# Side-chain edits in a minibinder against a Capnocytophaga Meta domain protein

The target is a Meta domain protein from Capnocytophaga, possibly a single domain of it.

Target sequence: MKKIKFLMLLSVAIGLGSCNTARVNSNSLQGEWQLVTMGTTAVTAEAQPTLKLNVKEMKVNGSDSCNTFMGGIVKVSDNELVFSDLASTLMLCPDKMEVADAFGSAMKKVAKYEVKNEQLLLKDDKGTVLLTFAKK

Starting binder sequence: SVLRVIVEVEDSDDPPRTYEVPRDGDVAIVPIDVDPDDDPDNTVAVRLPLGLFEDGEWWLDFPFAGRSVRLRILPAAN

Predicted structure:
């Protein structure tokens, strides 16, 4: 068996396994996401925060269910995600302020992420899941 | 310092309006004129971090008084 042929076959097999690398993870952030769980608590359909990630432009925007926000992505890697300080509207929505405040507080702690099974998990610096989103 | 914003209202016959609004730290109060009666309560408070708007085009979209509104954030003047 010649070395060149064996190495080419092995490289193809390794390439298939490598489809789940960090490059795939960061590209899978791209798009629109709807919050389904905050910590371990499910969010109602009527007051669901949203998140839009544009990794190509390093931008984030969305809604905390009451206010609209926007900002920059400062860092993104295979498992890290750091947002800039976020701009937002500052309206009062009496029935939504608990969800909005909790979402905003969690967003400030985001340092890591994981994308799996069409879900986005945003995590703090210790790897604790803060927010779980479904793809829109 | 002042914040410069353009206010665009969905399906309005009026041209977009540019405002220079004072800032209190990161907060500004922006007039939103979606009602022809010129109600002084038609404002929105926004939080706008100072370093965020130095390049590129930035905006916030939100519902207000049954209309869709876009605030376009202009770069800081030097």
């Amino acid at each position: 068996m010649k070395k060149i042929k064996f190495l080419m076959l092995l490289s193809v097999a390794i390439g298939l396994g490598s489809c789940n690398t960090a490059r795939v993870n960061s590209n899978s952030l791209q798009g629109e996401w709807q919050l389904v769980t905050m910590g371990t608590t499910a969010v109602t359909a009527e007051a669901q925060p949203t998140l839009k990630l544009n990794v190509k432009e390093m931008k984030v925007n969305g809604s905390d269910s009451c206010n609209t926000f926007m900002g920059g992505i400062v860092k993104v890697s295979d498992n890290e995600l750091v947002f800039s300080d976020l701009a937002s509207t500052l309206m009062l929505c009496p029935d939504k302020m608990e969800v909005a405040d909790a979402f905003g507080s969690a967003m400030k702690k985001v340092a890591k992420y994981e994308v799996k099974n069409e879900q986005l998990l945003l995590k703090d610096d210790k790897g604790t899941v803060l927010l779980t989103f479904a793809k829109k | 310092s002042v914040l410069r914003v353009i206010v665009e209202v969905e399906d309005s016959d009026d041209p977009p309006r540019t405002y220079e609004v004072p800032r209190d730290g990161d907060v500004a109060i922006v007039p939103i004129d979606v009602d022809p009666d010129d109600d002084p309560d038609n404002t929105v408070a926004v939080r706008l971090p100072l370093g965020l708007f130095e390049d590129g085009e930035w905006w916030l979209d939100f519902p207000f008084a049954g209309r869709s509104v876009r605030l376009r954030i202009l770069p800081a003047a030097n």

All structures and binding effects described here are computed estimates that await confirmation by experiment.

Trial 1. Changing binder Trp59 to Phe and Ser68 to Pro is predicted to boost binding. Either aromatic ring at position 59 only grazes target Met70, and binder position 68 makes no lasting contact before or after. The contacts therefore do not explain the gain, which may arise within the binder's own fold. Both edits enter the baseline, the best design so far.

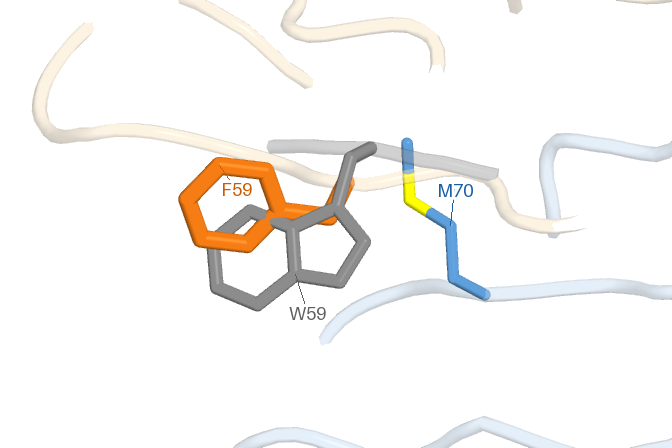
Binder Trp59 to Phe beside target Met70, with the old side chain gray, the new one orange and target residues blue. In every panel, a dashed line is a polar contact in that particular model; the discussion ignores those that don't recur across predictions.

Trial 2. With Pro49 to Val and Leu52 to Gln, the binder underperforms the baseline in silico. Valine in strand 4 lies against target Asp85, Leu86 and Ala87, as proline does. In the following loop, leucine rests on target Gly71, whereas glutamine only brushes Gly71, Ser84 and Asp85. A polar amide may cover this glycine less well, though losing proline's rigidity could also matter. Neither edit is kept.

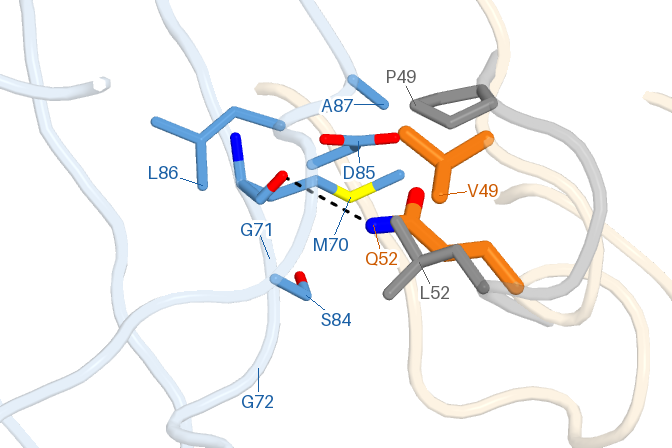
Binder Leu52 to Gln and Pro49 to Val, with target Gly71 and Ser84 through Ala87.

Trial 3. Predicted affinity is far lower after the binder edits Asp24 to Thr, Val27 to Thr and Pro49 to Val. The variant cannot be placed reliably on the target, so its contacts are unknown. In the baseline, Val27 meets target Leu90, Pro49 covers target Asp85 through Ala87, and Asp24 has no steady partner. A hydroxyl beside the target's leucine may be unfavorable, but that effect is not isolated. The baseline stands.

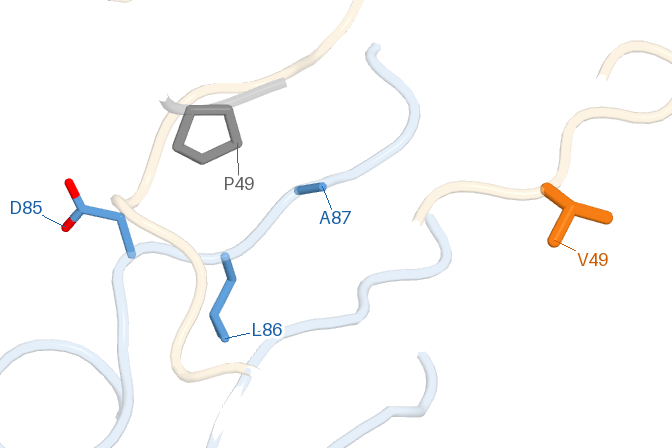
Binder Pro49 to Val near target Asp85, Leu86 and Ala87, with the variant overlaid on the earlier pose.

Trial 4. Together, binder Leu52 to Gly, Leu60 to Val and Phe62 to Met are expected to hurt binding severely. Glycine gives up target Gly71. In strand 5, Leu60 spans target Thr68, Phe69, Met70, Ser88 and Thr89, while the shorter valine reaches only Met70. Phe62 lies on target Thr89 and Met91, while methionine merely skims Met70 and Thr89. The binder shifts, with Ile29 replacing Val27 against target Leu90, and its Val46 and Phe53 leaving target Thr89 and Met70, respectively. Lost nonpolar bulk is a plausible cause, and the edits are dropped.

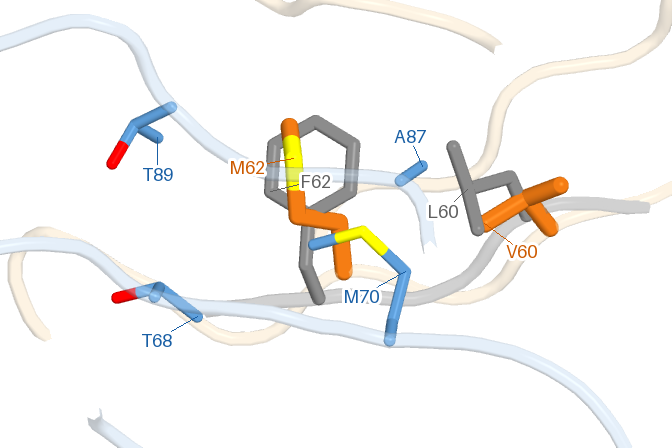
Binder Leu60 to Val and Phe62 to Met near target Thr68, Met70, Ala87 and Thr89, with the old binder overlaid on the new pose.

Trial 5. A binder carrying Pro49 to Asn and Leu60 to Phe outperforms the baseline in silico. Asparagine keeps only target Asp85. Phenylalanine retains target Thr68, Phe69, Met70 and Ser88 and trades Thr89 for Ala87. Nearby, binder Phe62 gains target Thr68 and yields Met91 to binder Phe64, binder Ile29 takes over target Leu90 from Val27, and binder Asp61 loses its backbone hydrogen bond to target Thr68. The broad ring may fill the space between the target's strands better, although the edits are not tested separately. Both are carried forward.

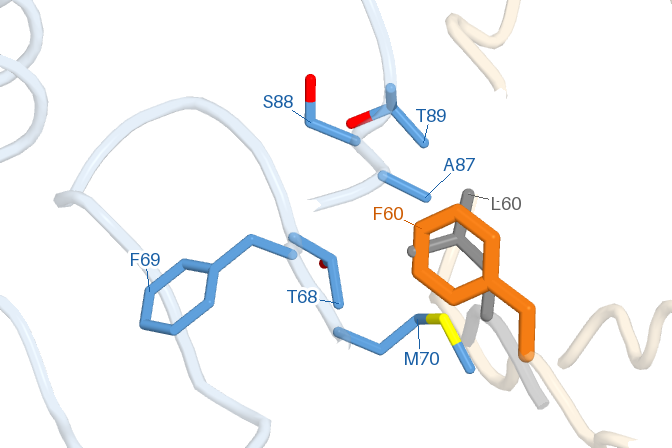
Binder Leu60 to Phe among target Thr68 through Met70 and Ala87 through Thr89.

Trial 6. Binder Phe60 to Leu and Phe62 to Tyr are predicted to diminish binding sharply. No dependable pose emerges to show what becomes of Phe60's broad contact or of Phe62's contact with target Thr68 and Thr89. Since earlier designs dock with Leu60, the added tyrosine hydroxyl may contribute, perhaps by crowding its site or being buried without a partner. The baseline is unchanged.

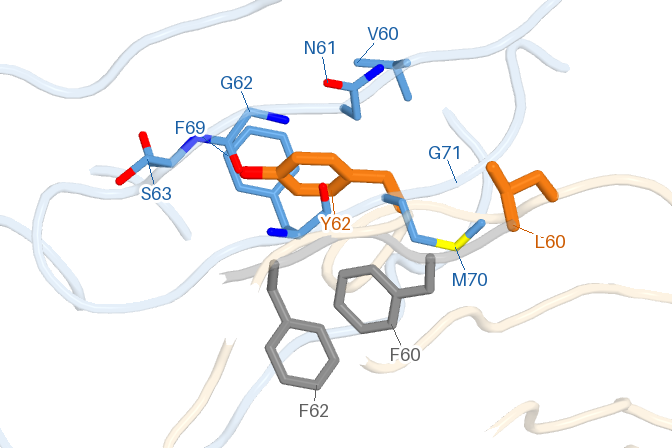
Binder Phe60 to Leu and Phe62 to Tyr, overlaid on the earlier pose, with target residues including Phe69, Met70 and Gly71.

Trial 7. Predicted affinity is about the same with binder Val44 to Ile, Glu54 to Asp and Glu57 to Asp. Isoleucine sits against target Thr89 and Met91 just as valine does. Of the loop acids, position 54 stays free of the target and position 57 still grazes target Lys59. These conservative edits preserve both chemistry and contacts, and they are not adopted.

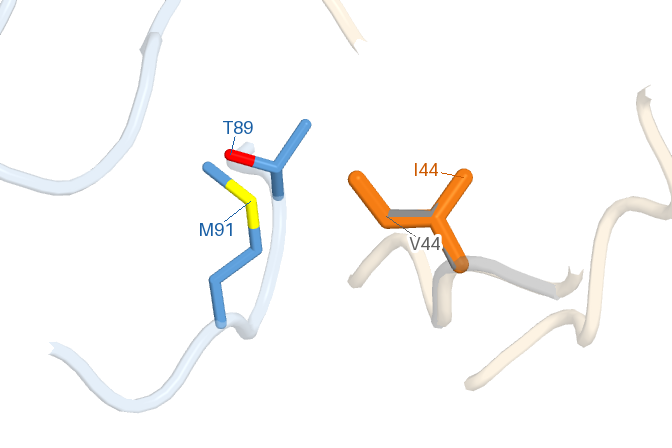
Binder Val44 to Ile beside target Thr89 and Met91.

Trial 8. The binder with Ser1 to Asp, Asp14 to Pro and Trp58 to Phe underperforms by a wide margin in silico. Loop positions 1 and 14 make no steady contact in either form. Trp58 covers target Lys59, Met70 and Gly71, whereas phenylalanine meets Met70 and Ala87. Among other adjustments, binder Phe53 loses target Met70. The smaller ring probably cannot span the surface that the indole covers, though effects of the loop edits on folding remain possible. None is kept.

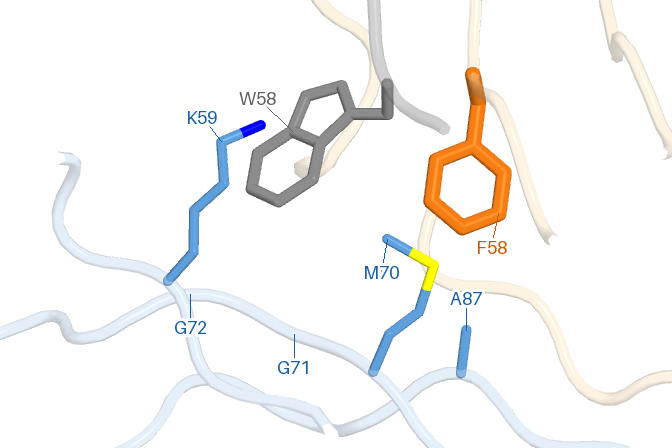
Binder Trp58 to Phe with target Lys59, Met70, Gly71, Gly72 and Ala87.

Trial 9. Changing binder Ala45 to Ser and Glu57 to Met is expected to hurt binding. Serine keeps alanine's backbone hydrogen bond and packing with target Leu90, while methionine loses the glancing contact with target Lys59. The cost may come from placing a hydroxyl against leucine or from removing a negative charge near lysine. The baseline is retained.

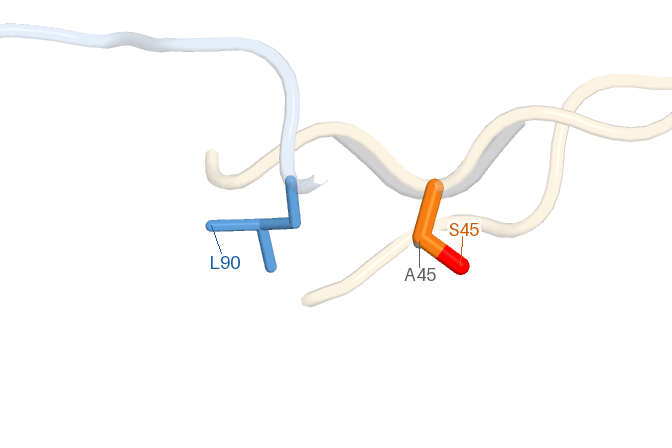
Binder Ala45 to Ser next to target Leu90.

Trial 10. Editing binder Trp58 to Asp, Phe59 to Val and Phe60 to Met makes predicted affinity much lower. Aspartate forms a salt bridge with target Lys59 and still meets Met70, but loses Gly71. Position 59 continues to graze target Met70. Methionine keeps target Met70, Ala87 and Ser88 but loses Thr68 and Phe69, and binder Phe62 and Phe64 leave target Thr68 and Met91, respectively. The new ion pair apparently cannot repay so much lost aromatic surface, and the edits are discarded.

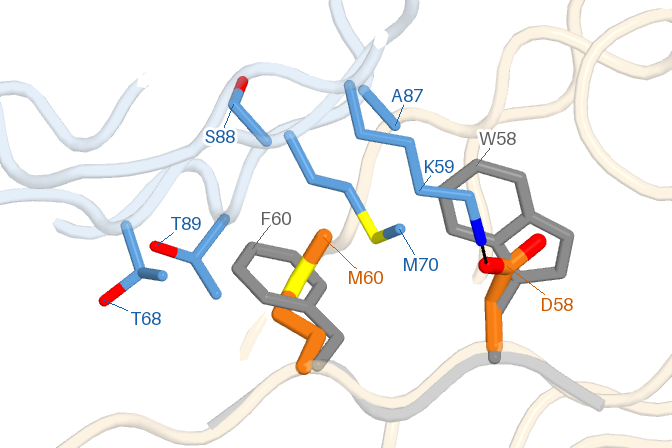
Binder Phe60 to Met and Trp58 to Asp near target Lys59, Thr68, Met70 and Ala87 through Thr89, with the old binder overlaid on the new pose.

Trial 11. Binder Asp24 to Thr, Asn49 to Pro and Gly51 to Arg are expected to help binding. Proline extends position 49's contact from target Asp85 to Leu86 and Ala87. Binder Arg47 regains a salt bridge with target Asp85, and binder Phe53 returns to target Ala87. Proline may hold this stretch in a suitable shape. Positions 24 and 51 make no steady contact, although the shift toward positive charge could also suit target Asp85. All three edits join the baseline.

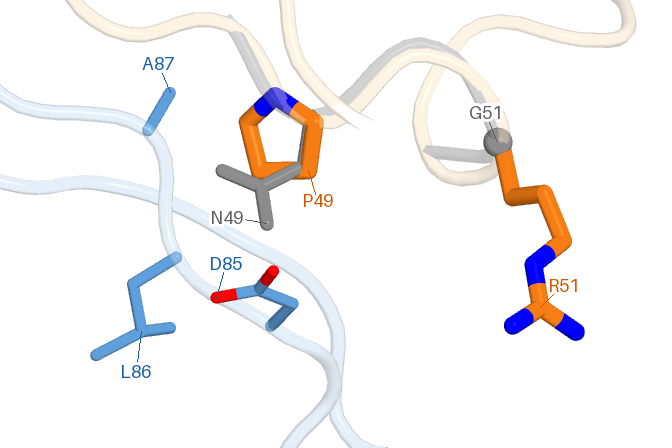
Binder Asn49 to Pro and Gly51 to Arg, with target Asp85, Leu86 and Ala87.

Trial 12. With Thr18 to Val and Leu74 to Arg, the binder roughly matches the baseline in silico. These positions, in strands 2 and 6, do not engage the target before or after. Binder Phe53 loses target Ala87 without evident cost, and the baseline stays as it is.

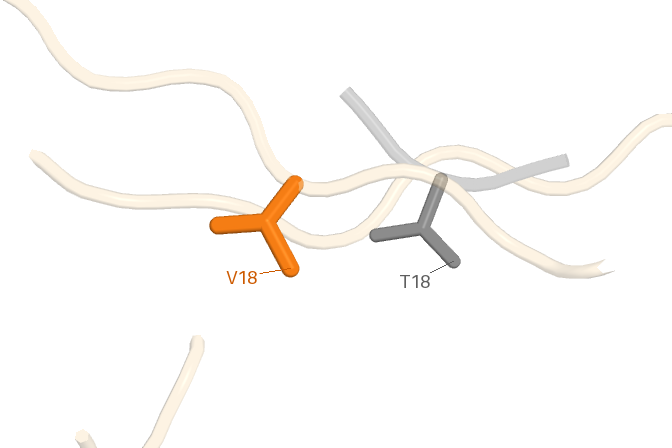
Binder Thr18 to Val, with the old binder overlaid on the new pose and no target residue near enough to draw.

Trial 13. Binder Asp41 to Ala, Gly56 to Ser and Ala77 to Pro are predicted to leave binding essentially unchanged. All lie in loops with no steady target partner in either form. The contact between binder Phe53 and target Ala87 again disappears, which suggests that it contributes little. The edits are not carried forward.

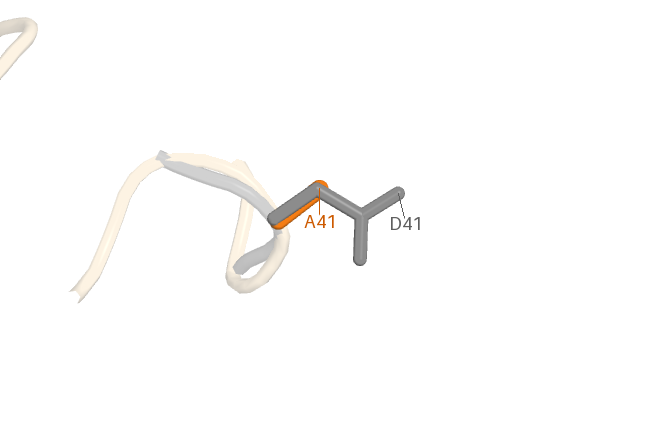
Binder Asp41 to Ala, with no target residue near enough to draw.

Trial 14. Predicted affinity is far lower when the binder takes Leu48 to Ile, Pro49 to Leu and Trp58 to Phe. Position 48 loses a faint touch on target Ala87, Leu49 keeps proline's partners, and Phe58 retains only target Met70. Binder Arg47 loses its salt bridge, while binder Val46 and Leu52 leave target Thr89 and Gly71, respectively. As in trial 8, a smaller ring at 58 accompanies a large loss, though a loosened strand 4 may share the blame. The baseline stands.

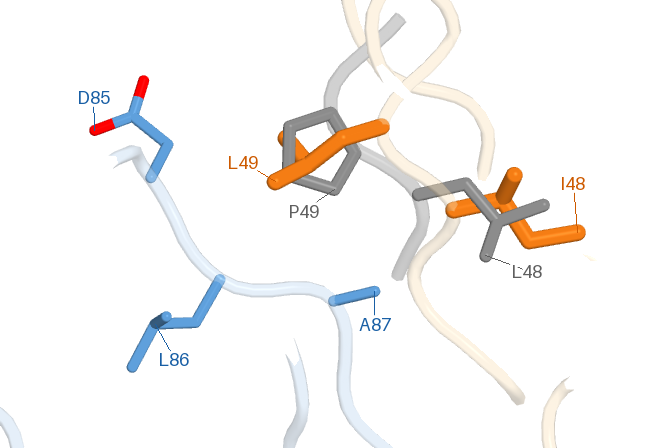
Binder Pro49 to Leu and Leu48 to Ile beside target Asp85, Leu86 and Ala87.

Trial 15. Binder Pro49 to Leu and Phe62 to Met are predicted to diminish binding greatly. Leucine still meets target Asp85 through Ala87, and methionine still meets target Thr68 and Thr89. Only binder Val46's contact with target Thr89 is lost, so the contacts hardly explain the size of the effect. Both edits replace a ring with a flexible chain, which may fit the same neighbors less snugly. Neither is kept.

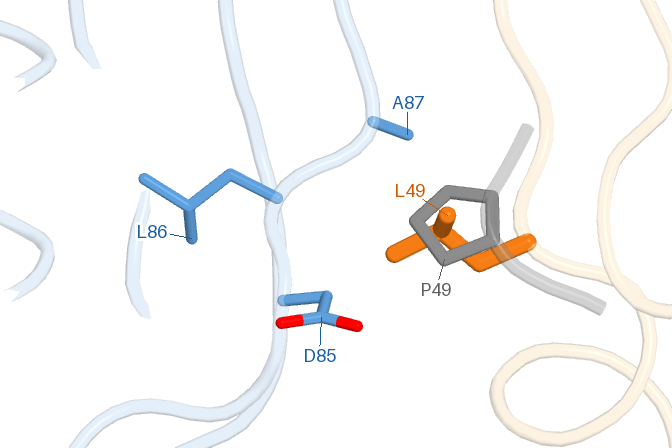
Binder Pro49 to Leu against target Asp85, Leu86 and Ala87.

Trial 16. Changing binder Val46 to Leu and Arg47 to Trp is expected to neither help nor hurt appreciably. Leucine exchanges valine's packing against target Thr89 for light touches along Ser88 through Leu90. Tryptophan loses the salt bridge to target Asp85 and the hydrogen bond to the Leu86 backbone, but preserves backbone pairing with Ser88 and packing against Leu90. Binder Ile29 leaves target Leu90. The arginine's polar contacts thus seem replaceable, perhaps because the indole compensates with nonpolar surface. The baseline is retained.

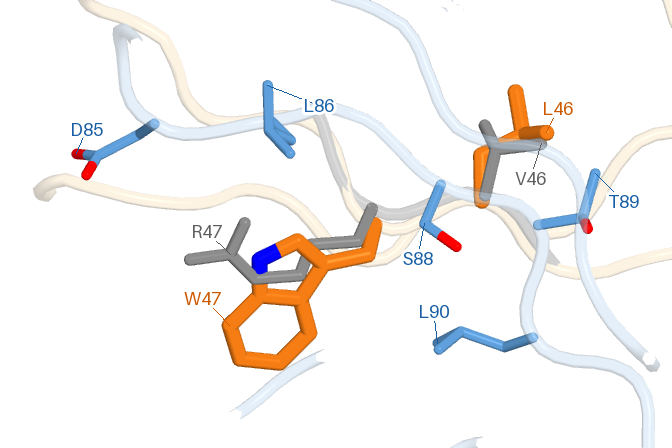
Binder Arg47 to Trp and Val46 to Leu, with target Asp85, Leu86 and Ser88 through Leu90.

Trial 17. Predicted affinity holds about level with binder Ile29 to Val, Ala45 to Phe and Pro63 to Ile. Positions 29 and 45 both stay against target Leu90, and the backbone hydrogen bond from 45 survives. Proline at 63 grazes target Thr68 and Met91, isoleucine only Met91, and binder Val44 loses that methionine. The area around target Leu90 appears to accept nonpolar groups of varied size. These edits are not adopted.

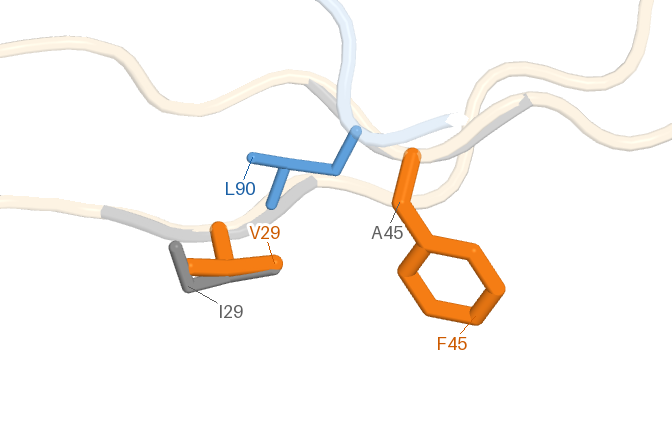
Binder Ala45 to Phe and Ile29 to Val around target Leu90.

Trial 18. A binder with Arg47 to Asn and Phe62 to Gln underperforms severely in silico. Its position on the target is too uncertain to assign contacts. Asparagine lacks the charge and length with which Arg47 reaches target Asp85 and Leu90, and glutamine removes the ring lying on target Thr68 and Thr89. Since trial 16 tolerates losing the salt bridge, lost packing at either position is the likelier explanation. Both edits are dropped.

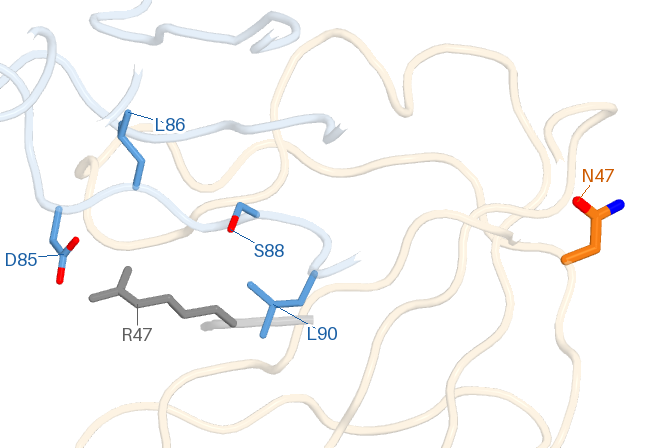
Binder Arg47 to Asn near target Asp85, Leu86, Ser88 and Leu90, with the variant overlaid on the earlier pose.

Trial 19. Returning binder Thr24 to Asp and Phe60 to Leu is expected to hurt binding greatly. Position 24 remains without a steady partner. Leucine keeps target Thr68 through Met70 and Ser88 but loses Ala87, and the rearrangement of trial 5 reverses. Binder Phe62 moves from target Thr68 to Met91, binder Phe64 disengages, binder Val27 replaces Ile29 at target Leu90, and binder Asp61 recovers its backbone hydrogen bond. This suggests that Phe60 organizes its neighbors, although a charge effect at 24 is not excluded. The baseline stands.

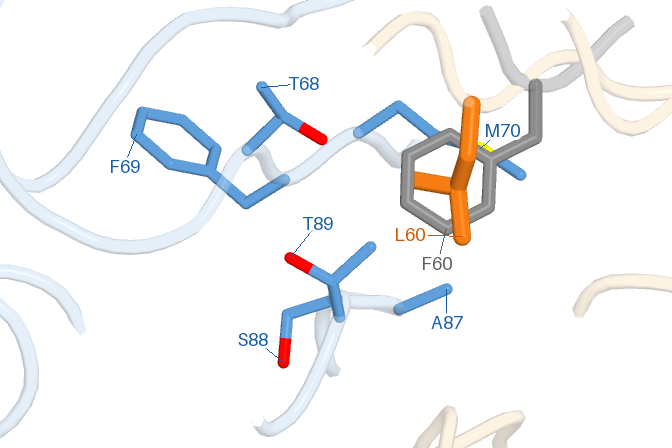
Binder Phe60 to Leu among target Thr68 through Met70 and Ala87 through Thr89.

The best design overall is that of trial 11, which far outperforms the starting binder in silico. It carries Asp24 to Thr, Gly51 to Arg, Trp59 to Phe, Leu60 to Phe and Ser68 to Pro, with Pro49 restored, and its interface is predicted with confidence.

Final binder sequence: SVLRVIVEVEDSDDPPRTYEVPRTGDVAIVPIDVDPDDDPDNTVAVRLPLRLFEDGEWFFDFPFAGRPVRLRILPAAN

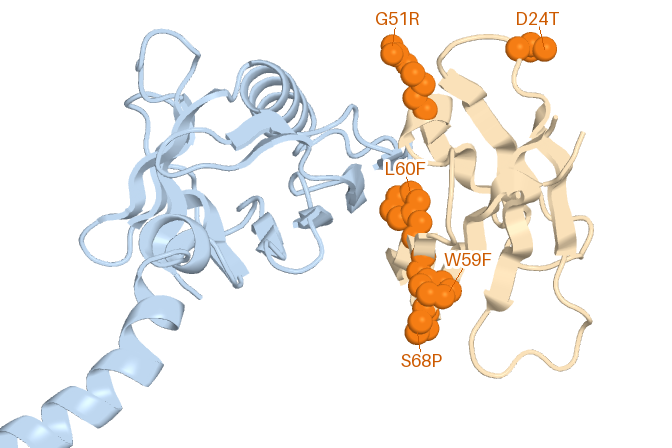
The final complex, with the target pale blue, the binder pale orange and side chains that differ from the start as orange spheres.

For this target, the predictions favor backbone pairing beside a broad aromatic surface. Binder positions 45 and 47 in strand 4 hydrogen-bond to the backbone of target Leu90 and Ser88, while nonpolar side chains at binder 29, 44, 45 and 46 cover target Thr89 through Met91 with some freedom of size. Binder position 47 accepts arginine or tryptophan, and proline appears preferable to valine or leucine at 49. In strand 5, the favored residues are Trp58 over target Lys59, Met70 and Gly71, Phe60 bridging the target's strands around Met70 and Ala87, and Phe62 on target Thr68 and Thr89. Binder Leu52, Phe53 and Phe64 extend this nonpolar surface.

The predictions disfavor smaller or more polar side chains at binder 58, 60 and 62, even when a salt bridge is gained, and polar replacements at 27, 45 and 52 also accompany losses. Because every trial combines edits, these preferences are inferences, firmest for the aromatic residues of strand 5, where the pattern recurs.